# Designing a nanobody against a patch of mixed charge and grease

What does a binder need when its landing site mixes acids, bases, an exposed aromatic ring and oily side chains? Each charge wants an opposite partner, and each greasy spot wants a snug nonpolar one. The target is the phosphotransferase system EIIA 2 protein from Lactobacillaceae, and the binder is a nanobody. All structures and outcomes here are computed, not measured.

Target sequence: MTTIDYKNMIQKDCIFLNLKVADRHELFEQVGEKLKRIGYVKDTYVDALNEREAEFPTGLMTKYLPISLPHVDSVNVNRAFIAVVKNDKPIHMLQMGSNEDMQCEYFFFLGITDSSHQVILLQKFMQLLRDKSFVDRLICINNVDDMFEFMQEKFN

Starting nanobody: QVQLVESGGGLVQAGGSLRLSCAASGSDSPLNSMGWYRQAPGKQREVVATSNIRGITDYADSVKGRFTISRDNDKNTVDLQMNNLKPEDTADYYCRAAKLGEGFQPLRYWGQGTQVTVSS

Predicted complex (target, then binder):
């Protein structure tokens, strides 16, 4: 049984609800710089994000909300995290597996320090996104404190 | 068992053109990504261009407008047309392919590389 410490992965300083980027490269640059500045990721992180996403897109086009789950190999990460990111407008991303086009304004950047956690995190997000009540509450939250408490509640 | 075979490298004068080609064999499922990386002496390997199975491309800033990647999904080939070559494009160029295996694990494959030398 895998024990992911969600309490420590979800932190207020990893919640960015007011981004204004035009595309994926700007998104990765701005979020990566914020995460580097607070010590969560290494200098290699942004380049690794761009490489990984180009090869294996992380978009999930679900019934209620499209999201993306950018993540990289653990060598690029100092501390585990789930960063919650909301852009002011949808930007172009690609769907996991199919590589079909999608538009997305919610992003959950996954800081993985133990490679065995990757599948479990992806499965958790797919489970949550199938729950309409989760999505309805998520999209109504517009401040860091409320988002922090909501995420802590839903990930336990 | 995926094998990648590159061709088309060589010596070219600055301002010239080369076309690299890569053929993939041995895959029992579609390749999610095919592309080109390069490594200059003493430097880290860097991405040059990628193409996904739908033909969506991504380029390094240093080659935009000069290089064009194209992919043939039926033949499992990826080509790199390199125009207006500069001495800083001198490197070993590597074909790379990637697909997701069981359990969403990445599987990545590399060719042996082909040398490109751009002389002034």
């Amino acid at each position: 049984m895998t024990t992911i410490d969600y309490k420590n992965m979800i932190q207020k300083d990893c919640i960015f609800l007011n981004l204004k980027v035009a595309d994926r490269h700007e998104l990765f640059e701005q979020v990566g710089e914020k995460l580097k500045r607070i010590g969560y990721v290494k200098d290699t992180y942004v380049d690794a994000l761009n490489e990984r996403e180009a090869e294996f897109p992380t978009g999930l086009m679900t019934k209620y909300l499209p999201i993306s789950l950018p993540h990289v190999d653990s060598v690029n990460v100092n501390r585990a995290f789930i960063a919650v990111v909301k852009n002011d407008k949808p930007i172009h991303m690609l769907q996991m597996g199919s590589n079909e086009d999608m538009q997305c304004e919610y992003f959950f950047f996954l800081g993985i320090t133990d490679s065995s956690h990757q599948v479990i995190l992806l499965q958790k997000f797919m489970q949550l996104l199938r729950d309409k009540s989760f999505v309805d509450r998520l999209i109504c939250i517009n401040n860091v404190d409320d988002m922090f408490e909501f995420m802590q509640e839903k990930f336990n | 068992q995926v094998q990648l075979v590159e061709s088309g490298g060589g010596l070219v004068q600055a301002g010239g053109s080369l076309r690299l080609s890569c053929a993939a064999s041995g895959s029992d499922s579609p390749l999610n990504s095919m592309g080109w990386y390069r490594q200059a002496p003493g430097k880290q390997r860097e991405v040059v261009a990628t193409s996904n199975i739908r033909g969506i491309t991504d380029y390094a800033d240093s080659v935009k407008g000069r290089f064009t990647i194209s992919r043939d999904n039926d033949k499992n080939t990826v080509d790199l047309q390199m125009n207006n070559l500069k001495p800083e494009d001198t490197a070993d160029y590597y074909c790379r392919a990637a697909k997701l295996g069981e359990g969403f694990q990445p599987l990545r494959y590399w060719g042996q590389g082909t040398q490109v030398t751009v002389s002034s």

Numbering runs sequentially along each chain. On the target, Glu51, Glu55 and Asp73 are acidic, Arg24 and Arg52 are basic, Phe56 is aromatic, and Leu122 and Met126 are oily.

## Edits at Ile53, Ile56, Leu100 and Arg108

Problem: Can the binder's loops take subtler side chains? The candidate combines isoleucine 53 to leucine and isoleucine 56 to alanine in CDR2 with leucine 100 to valine and arginine 108 to histidine in CDR3.

Solution: This candidate is a poorer predicted binder, so the starting design remains the parent. Neither version settles into a dependable modelled pose, so contacts cannot explain the result.

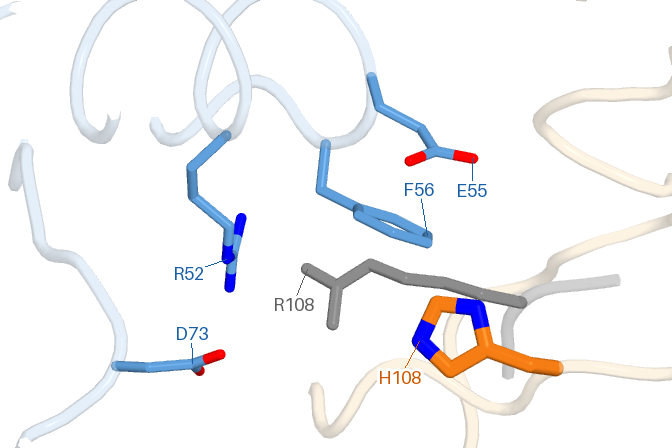
Close-up of arginine 108 to histidine, old side chain gray and new one orange, with target residues Arg52, Glu55, Phe56 and Asp73 in blue. Here and below, any dashes link polar atoms that lie close in one sampled model; the text goes by what most predictions agree on, which may be fewer bonds.

## Edits at Asn32, Asn52 and Lys99

Problem: What if positive charge moves from CDR3 to CDR1? The edits are asparagine 32 to arginine (CDR1), asparagine 52 to threonine (CDR2) and lysine 99 to isoleucine (CDR3).

Solution: The trio is predicted to be deleterious, and the parent stays. Without a reliable pose before or after, no single edit can be blamed.

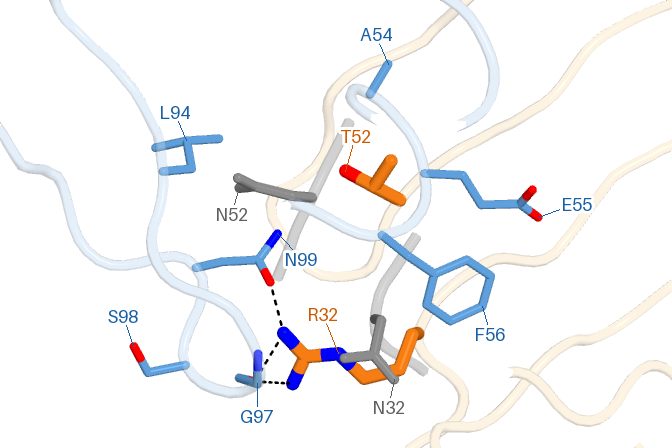
Close-up of asparagine 32 to arginine and asparagine 52 to threonine, with target residues including Glu55, Phe56 and Asn99.

## Asparagine 52 to serine

Problem: Can a shorter polar side chain replace the amide in CDR2?

Solution: The edit is expected to reduce affinity, so asparagine stays in the parent. It acts alone here, so the loss is its own, but the uncertain pose hides the cause.

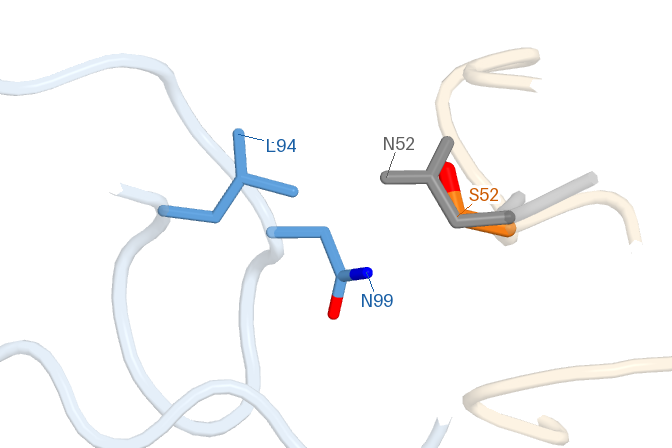
Close-up of asparagine 52 to serine, with target residues Leu94 and Asn99.

## Edits at Thr50, Ile53, Arg96 and Pro106

Problem: Would more aromatic bulk help? The candidate carries threonine 50 to tryptophan and isoleucine 53 to threonine in CDR2, plus arginine 96 to lysine and proline 106 to tryptophan in CDR3.

Solution: It is predicted to bind more weakly, and the parent is unchanged. Again there are no trustworthy contacts to compare, and the four effects cannot be separated.

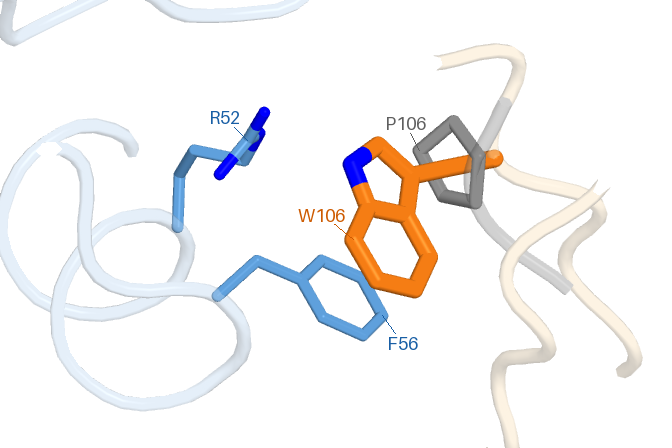
Close-up of proline 106 to tryptophan, with target residues Arg52 and Phe56.

## Edits at Asn32, Asp58, Arg96 and Pro106

Problem: Can the loops give up charge? The edits are asparagine 32 to threonine (CDR1), aspartate 58 to serine (CDR2), and arginine 96 to isoleucine with proline 106 to valine (CDR3).

Solution: Together they are predicted to diminish binding, and the parent holds. Two charged side chains disappear, but with no settled pose their roles remain unknown.

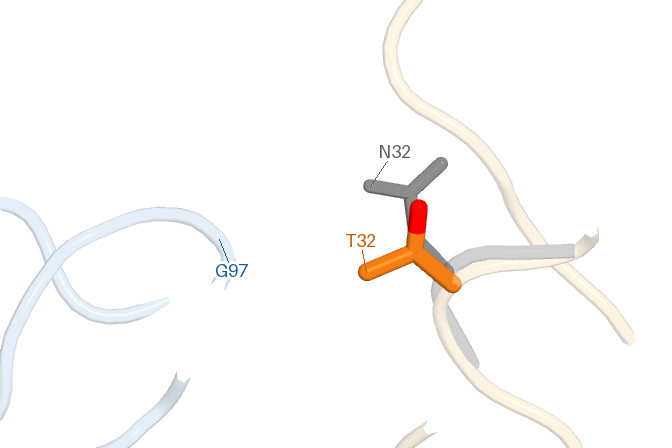
Close-up of asparagine 32 to threonine, the old binder laid onto the new pose, with target residue Gly97.

## Threonine 57 to proline

Problem: What happens when a flexible polar residue in CDR2 becomes a rigid one?

Solution: The edit is predicted to be beneficial, and proline 57 enters the parent. The model now has a usable pose, although Pro57 itself makes no lasting contact with the target. Proline's stiffness may help the loop hold its shape, but that is only an inference.

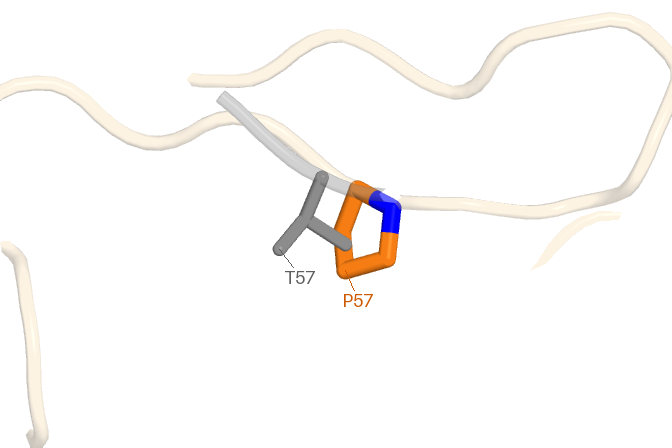
Close-up of threonine 57 to proline, with no target residue near enough to be drawn.

## Asparagine 32 to aspartate

Problem: Does a negative charge suit this CDR1 position?

Solution: The edit is predicted to be neutral, so the parent keeps asparagine. Either side chain rests against the target's Phe56, and the binder's Tyr37 now also touches Glu51. The similar size of the two residues probably explains the small difference.

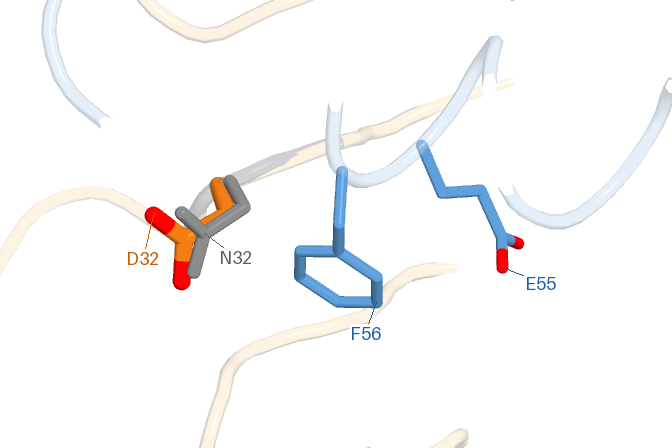
Close-up of asparagine 32 to aspartate, with target residues Glu55 and Phe56.

## Alanine 98 to asparagine

Problem: Can a tiny nonpolar residue in CDR3 become a larger polar one?

Solution: This candidate is a far poorer predicted binder, and alanine stays in the parent. Ala98 sits against the target's Phe56; with asparagine the dependable pose vanishes. A polar amide is probably a poor match for that aromatic ring.

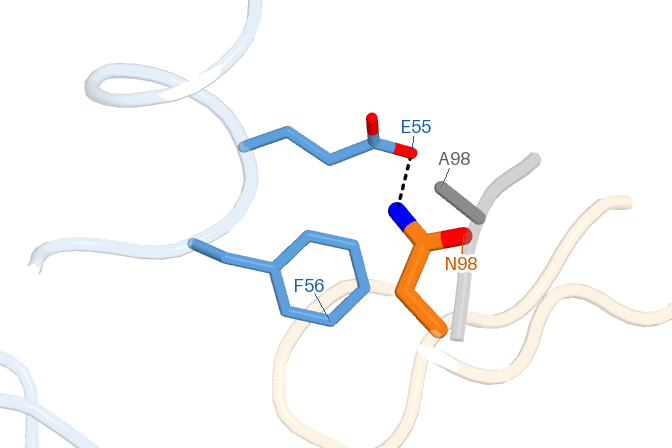
Close-up of alanine 98 to asparagine, with target residues Glu55 and Phe56.

## Lysine 99 to threonine

Problem: Is the long, charged side chain at this CDR3 position needed?

Solution: The edit is predicted to bind more weakly, and the parent keeps lysine. Lys99 only grazes the target's Phe56, yet the pose is lost without it. So slight a contact does not account for the result.

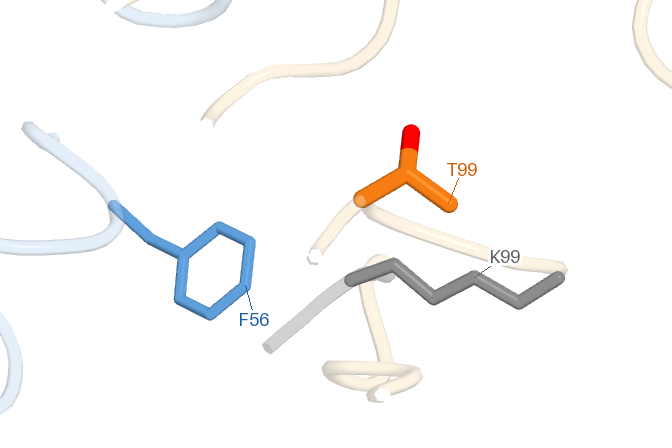
Close-up of lysine 99 to threonine, with target residue Phe56.

## Edits at Asn32, Ser33, Arg54 and Asp58

Problem: What if the charges are rearranged? CDR1 receives asparagine 32 to lysine and serine 33 to aspartate; CDR2 receives arginine 54 to threonine and aspartate 58 to asparagine.

Solution: The set is expected to reduce affinity greatly, and the parent stands. Before the edits, Asn32 touches Phe56, Ser33 touches Glu55, Arg54 bonds to the backbone of Asn99 and lies along Glu100, and Asp58 grazes Arg24. Afterwards no reliable pose remains. Aspartate 33 may repel the target's Glu55, though the edits are not separated.

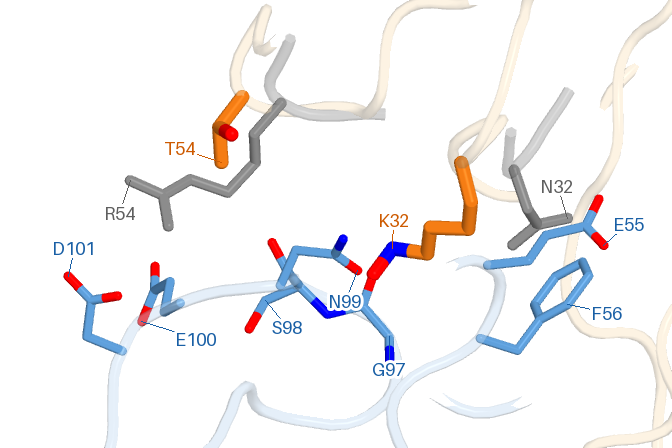
Close-up of arginine 54 to threonine and asparagine 32 to lysine, with target residues including Glu55, Phe56, Asn99 and Glu100.

## Edits at Asn32, Arg54, Asp58 and Ala98

Problem: Can larger or uncharged side chains do the same work? The edits are asparagine 32 to arginine (CDR1), arginine 54 to glutamine and aspartate 58 to asparagine (CDR2), and alanine 98 to tryptophan (CDR3).

Solution: Binding is predicted to be much weaker, so the parent is retained. The contacts of Asn32 and Ala98 with Phe56, and of Arg54 with Asn99 and Glu100, can no longer be placed. Tryptophan may be too bulky where alanine fits, but the edits arrive together.

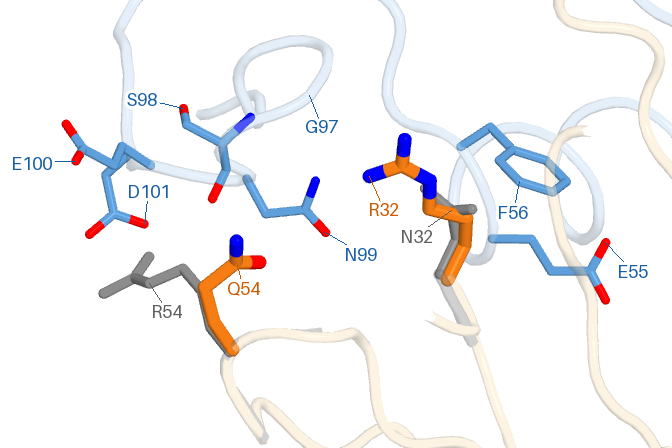
Close-up of arginine 54 to glutamine and asparagine 32 to arginine, the variant laid onto the earlier design's pose, with target residues including Phe56, Asn99 and Glu100.

## Edits at Asn52, Asp58 and Arg108

Problem: Can the binder trade charge for bulk? The candidate pairs asparagine 52 to serine and aspartate 58 to tyrosine in CDR2 with arginine 108 to leucine in CDR3.

Solution: These edits are predicted to be strongly deleterious, leaving the parent in place. Arg108 forms salt bridges with the target's Glu55 and Asp73, despite lying near the like-charged Arg52. Leucine cannot replace those bridges, a likely part of the loss, and the pose disappears.

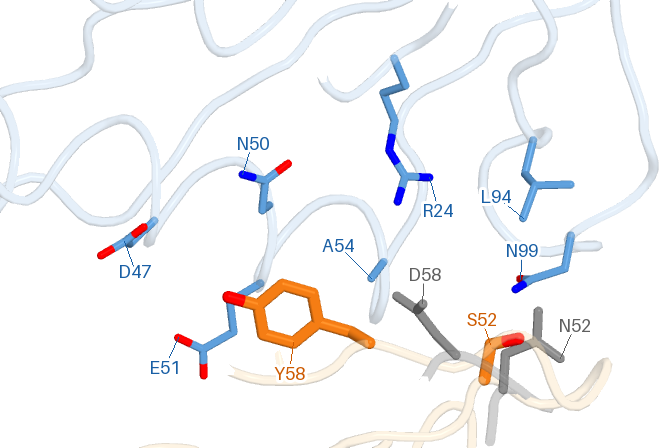
Close-up of aspartate 58 to tyrosine and asparagine 52 to serine, with target residues including Arg24, Ala54, Leu94 and Asn99.

## Edits at Ile53, Asp58 and Phe104

Problem: What does longer reach offer? The edits are isoleucine 53 to lysine and aspartate 58 to glutamate in CDR2, and phenylalanine 104 to tryptophan in CDR3.

Solution: The trio is predicted to boost binding by a wide margin and becomes the parent. Lys53 keeps the contact with Asn99 and adds a hydrogen bond to the backbone of Gly97. Glu58 forms a salt bridge with Arg24, which Asp58 only grazed. Trp104 swaps Val119 for Met96 and keeps its backbone hydrogen bond to Gln118. The extra length at 53 and 58 plausibly helps, but credit stays shared.

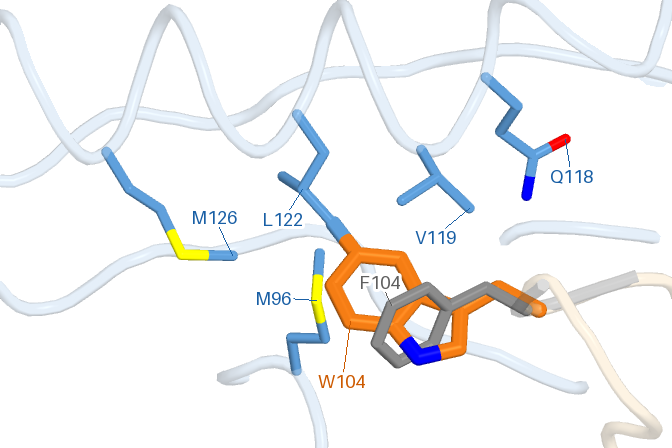
Close-up of phenylalanine 104 to tryptophan, with target residues Met96, Gln118, Val119, Leu122 and Met126.

## Edits at Asn32, Ser33, Lys99 and Leu100

Problem: Can two edits seen before work in new company? The candidate joins asparagine 32 to aspartate and serine 33 to alanine in CDR1 with lysine 99 to threonine and leucine 100 to methionine in CDR3.

Solution: This is a better predicted binder, and all four edits pass into the parent. The edited residues keep their old partners: 32, 99 and 100 meet Phe56, and 33 meets Glu55. Thr50 gains contact with Ala54, while Arg96 loses its salt bridge with Glu51. These mixed changes do not clearly explain the gain.

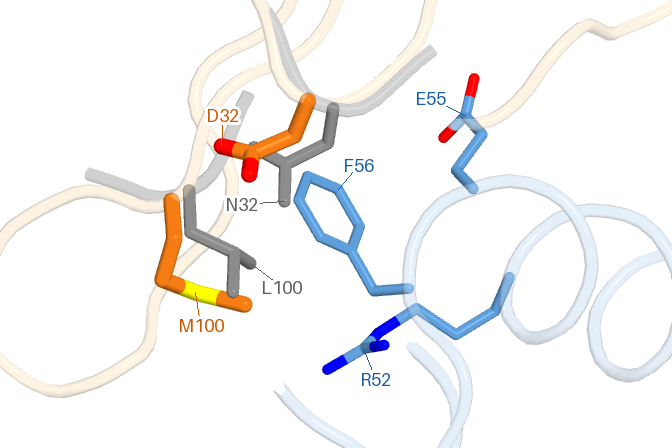
Close-up of asparagine 32 to aspartate and leucine 100 to methionine, with target residues Arg52, Glu55 and Phe56.

## Tryptophan 104 to phenylalanine

Problem: Does this CDR3 position need the larger aromatic ring?

Solution: Predicted affinity is about the same, so the parent keeps tryptophan. Both rings touch Leu122 and Met126, and both residues keep the backbone hydrogen bond to Gln118; phenylalanine trades Met96 for Val119. Either aromatic probably satisfies this oily pocket.

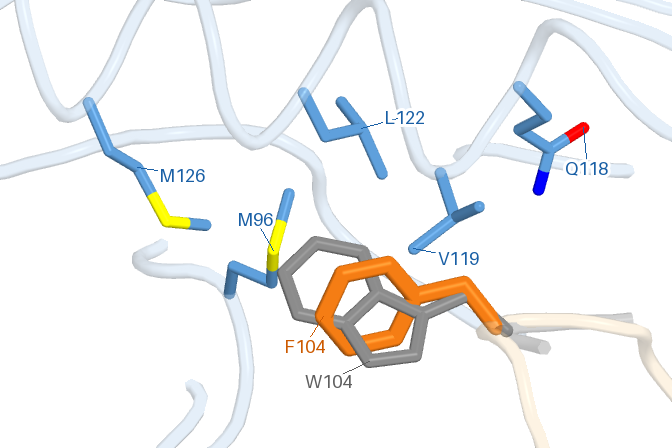
Close-up of tryptophan 104 to phenylalanine, with target residues Met96, Gln118, Val119, Leu122 and Met126.

## Edits at Asp32, Arg54 and Trp104

Problem: How much side chain can be trimmed? The edits are aspartate 32 to glycine (CDR1), arginine 54 to leucine (CDR2) and tryptophan 104 to phenylalanine (CDR3).

Solution: The candidate is predicted to be deleterious, and the parent remains. Gly32 only brushes Phe56, Leu54 loses Glu100 and Thr50 loses Ala54, while Pro106 gains Arg52. Since the edit at 104 alone is neutral, suspicion falls on the lost side chain at 32 and the lost charge at 54, separately or together.

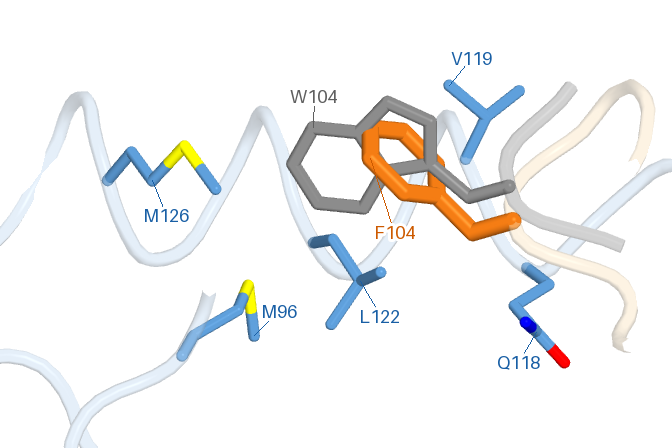
Close-up of tryptophan 104 to phenylalanine in this combination, with target residues Met96, Gln118, Val119, Leu122 and Met126.

## Edits at Thr50, Arg54, Arg96 and Ala98

Problem: Can both arginines be replaced? Threonine 50 to isoleucine and arginine 54 to histidine alter CDR2; arginine 96 to threonine and alanine 98 to serine alter CDR3.

Solution: The set is expected to reduce affinity sharply, and the parent is kept. Arg96 holds a salt bridge with Glu55, Arg54 lies along Asn99 and Glu100, Thr50 meets Ala54, and Ala98 meets Phe56. None can be placed reliably afterwards. Threonine 96 cannot form that salt bridge, a probable contributor among four changes.

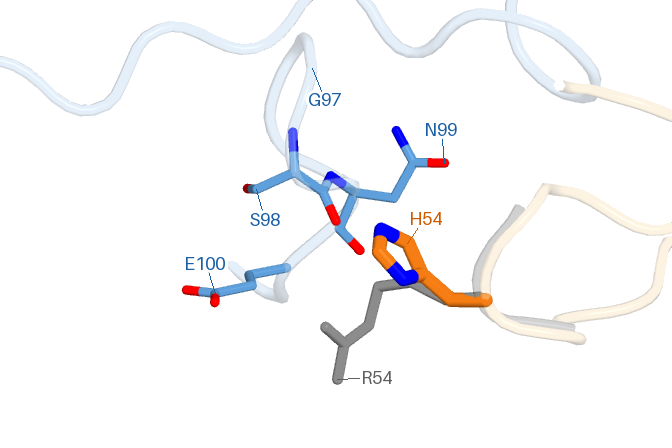
Close-up of arginine 54 to histidine, the variant laid onto the earlier design's pose, with target residues Gly97, Ser98, Asn99 and Glu100.

## Alanine 33 to leucine

Problem: Would a larger nonpolar side chain fill this CDR1 position better?

Solution: The edit is predicted to bind far more weakly, so alanine stays. Leu33 still touches Glu55, and Arg96 even gains a salt bridge with Glu51. But Tyr37 loses Glu51, Thr50 loses Ala54 and Ile56 loses Leu94. The added bulk probably pushes neighbors out of place.

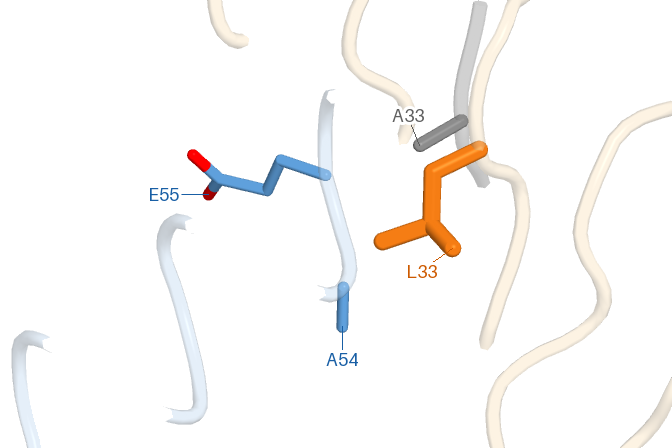
Close-up of alanine 33 to leucine, with target residues Ala54 and Glu55.

## The best design and what this target wants

The best predicted binder is the parent that entered the last comparison. It differs from the start by proline 57, lysine 53, glutamate 58, tryptophan 104, aspartate 32, alanine 33, threonine 99 and methionine 100.

Final nanobody: QVQLVESGGGLVQAGGSLRLSCAASGSDSPLDAMGWYRQAPGKQREVVATSNKRGIPEYADSVKGRFTISRDNDKNTVDLQMNNLKPEDTADYYCRAATMGEGWQPLRYWGQGTQVTVSS

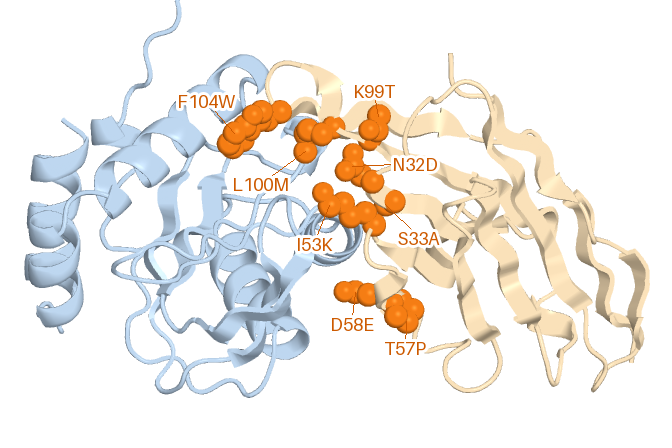
The whole final complex, target pale blue and binder pale orange, with side chains that differ from the start shown as orange spheres.

What do the predictions favor? Around the target's Phe56, they favor a small nonpolar residue at 98: asparagine alone fails badly, and tryptophan and serine appear only in losing groups. Methionine at 100 and aspartate at 32 also fit there, though asparagine at 32 does about as well. Position 33 should stay small, since leucine is costly.

Facing the acids, arginines at 96 and 108 pair with Glu55, and 108 also reaches Asp73. Every replacement tried at either position sits in a losing group, so keeping both is prudent rather than proven. The same holds for Arg54 beside Asn99 and Glu100.

Lysine 53 and glutamate 58 offer reach, to the Gly97 backbone and Arg24 respectively, but their gain is shared. Asparagine at 52 is worth keeping, as serine alone does worse. At 104, a large aromatic suits the oily patch of Leu122 and Met126. Proline 57 helps without touching the target, and threonine 99 hurts in one background yet joins a winning group in another. What should a designer avoid? Bulk at 33, polarity at 98, and giving up well-paired charges.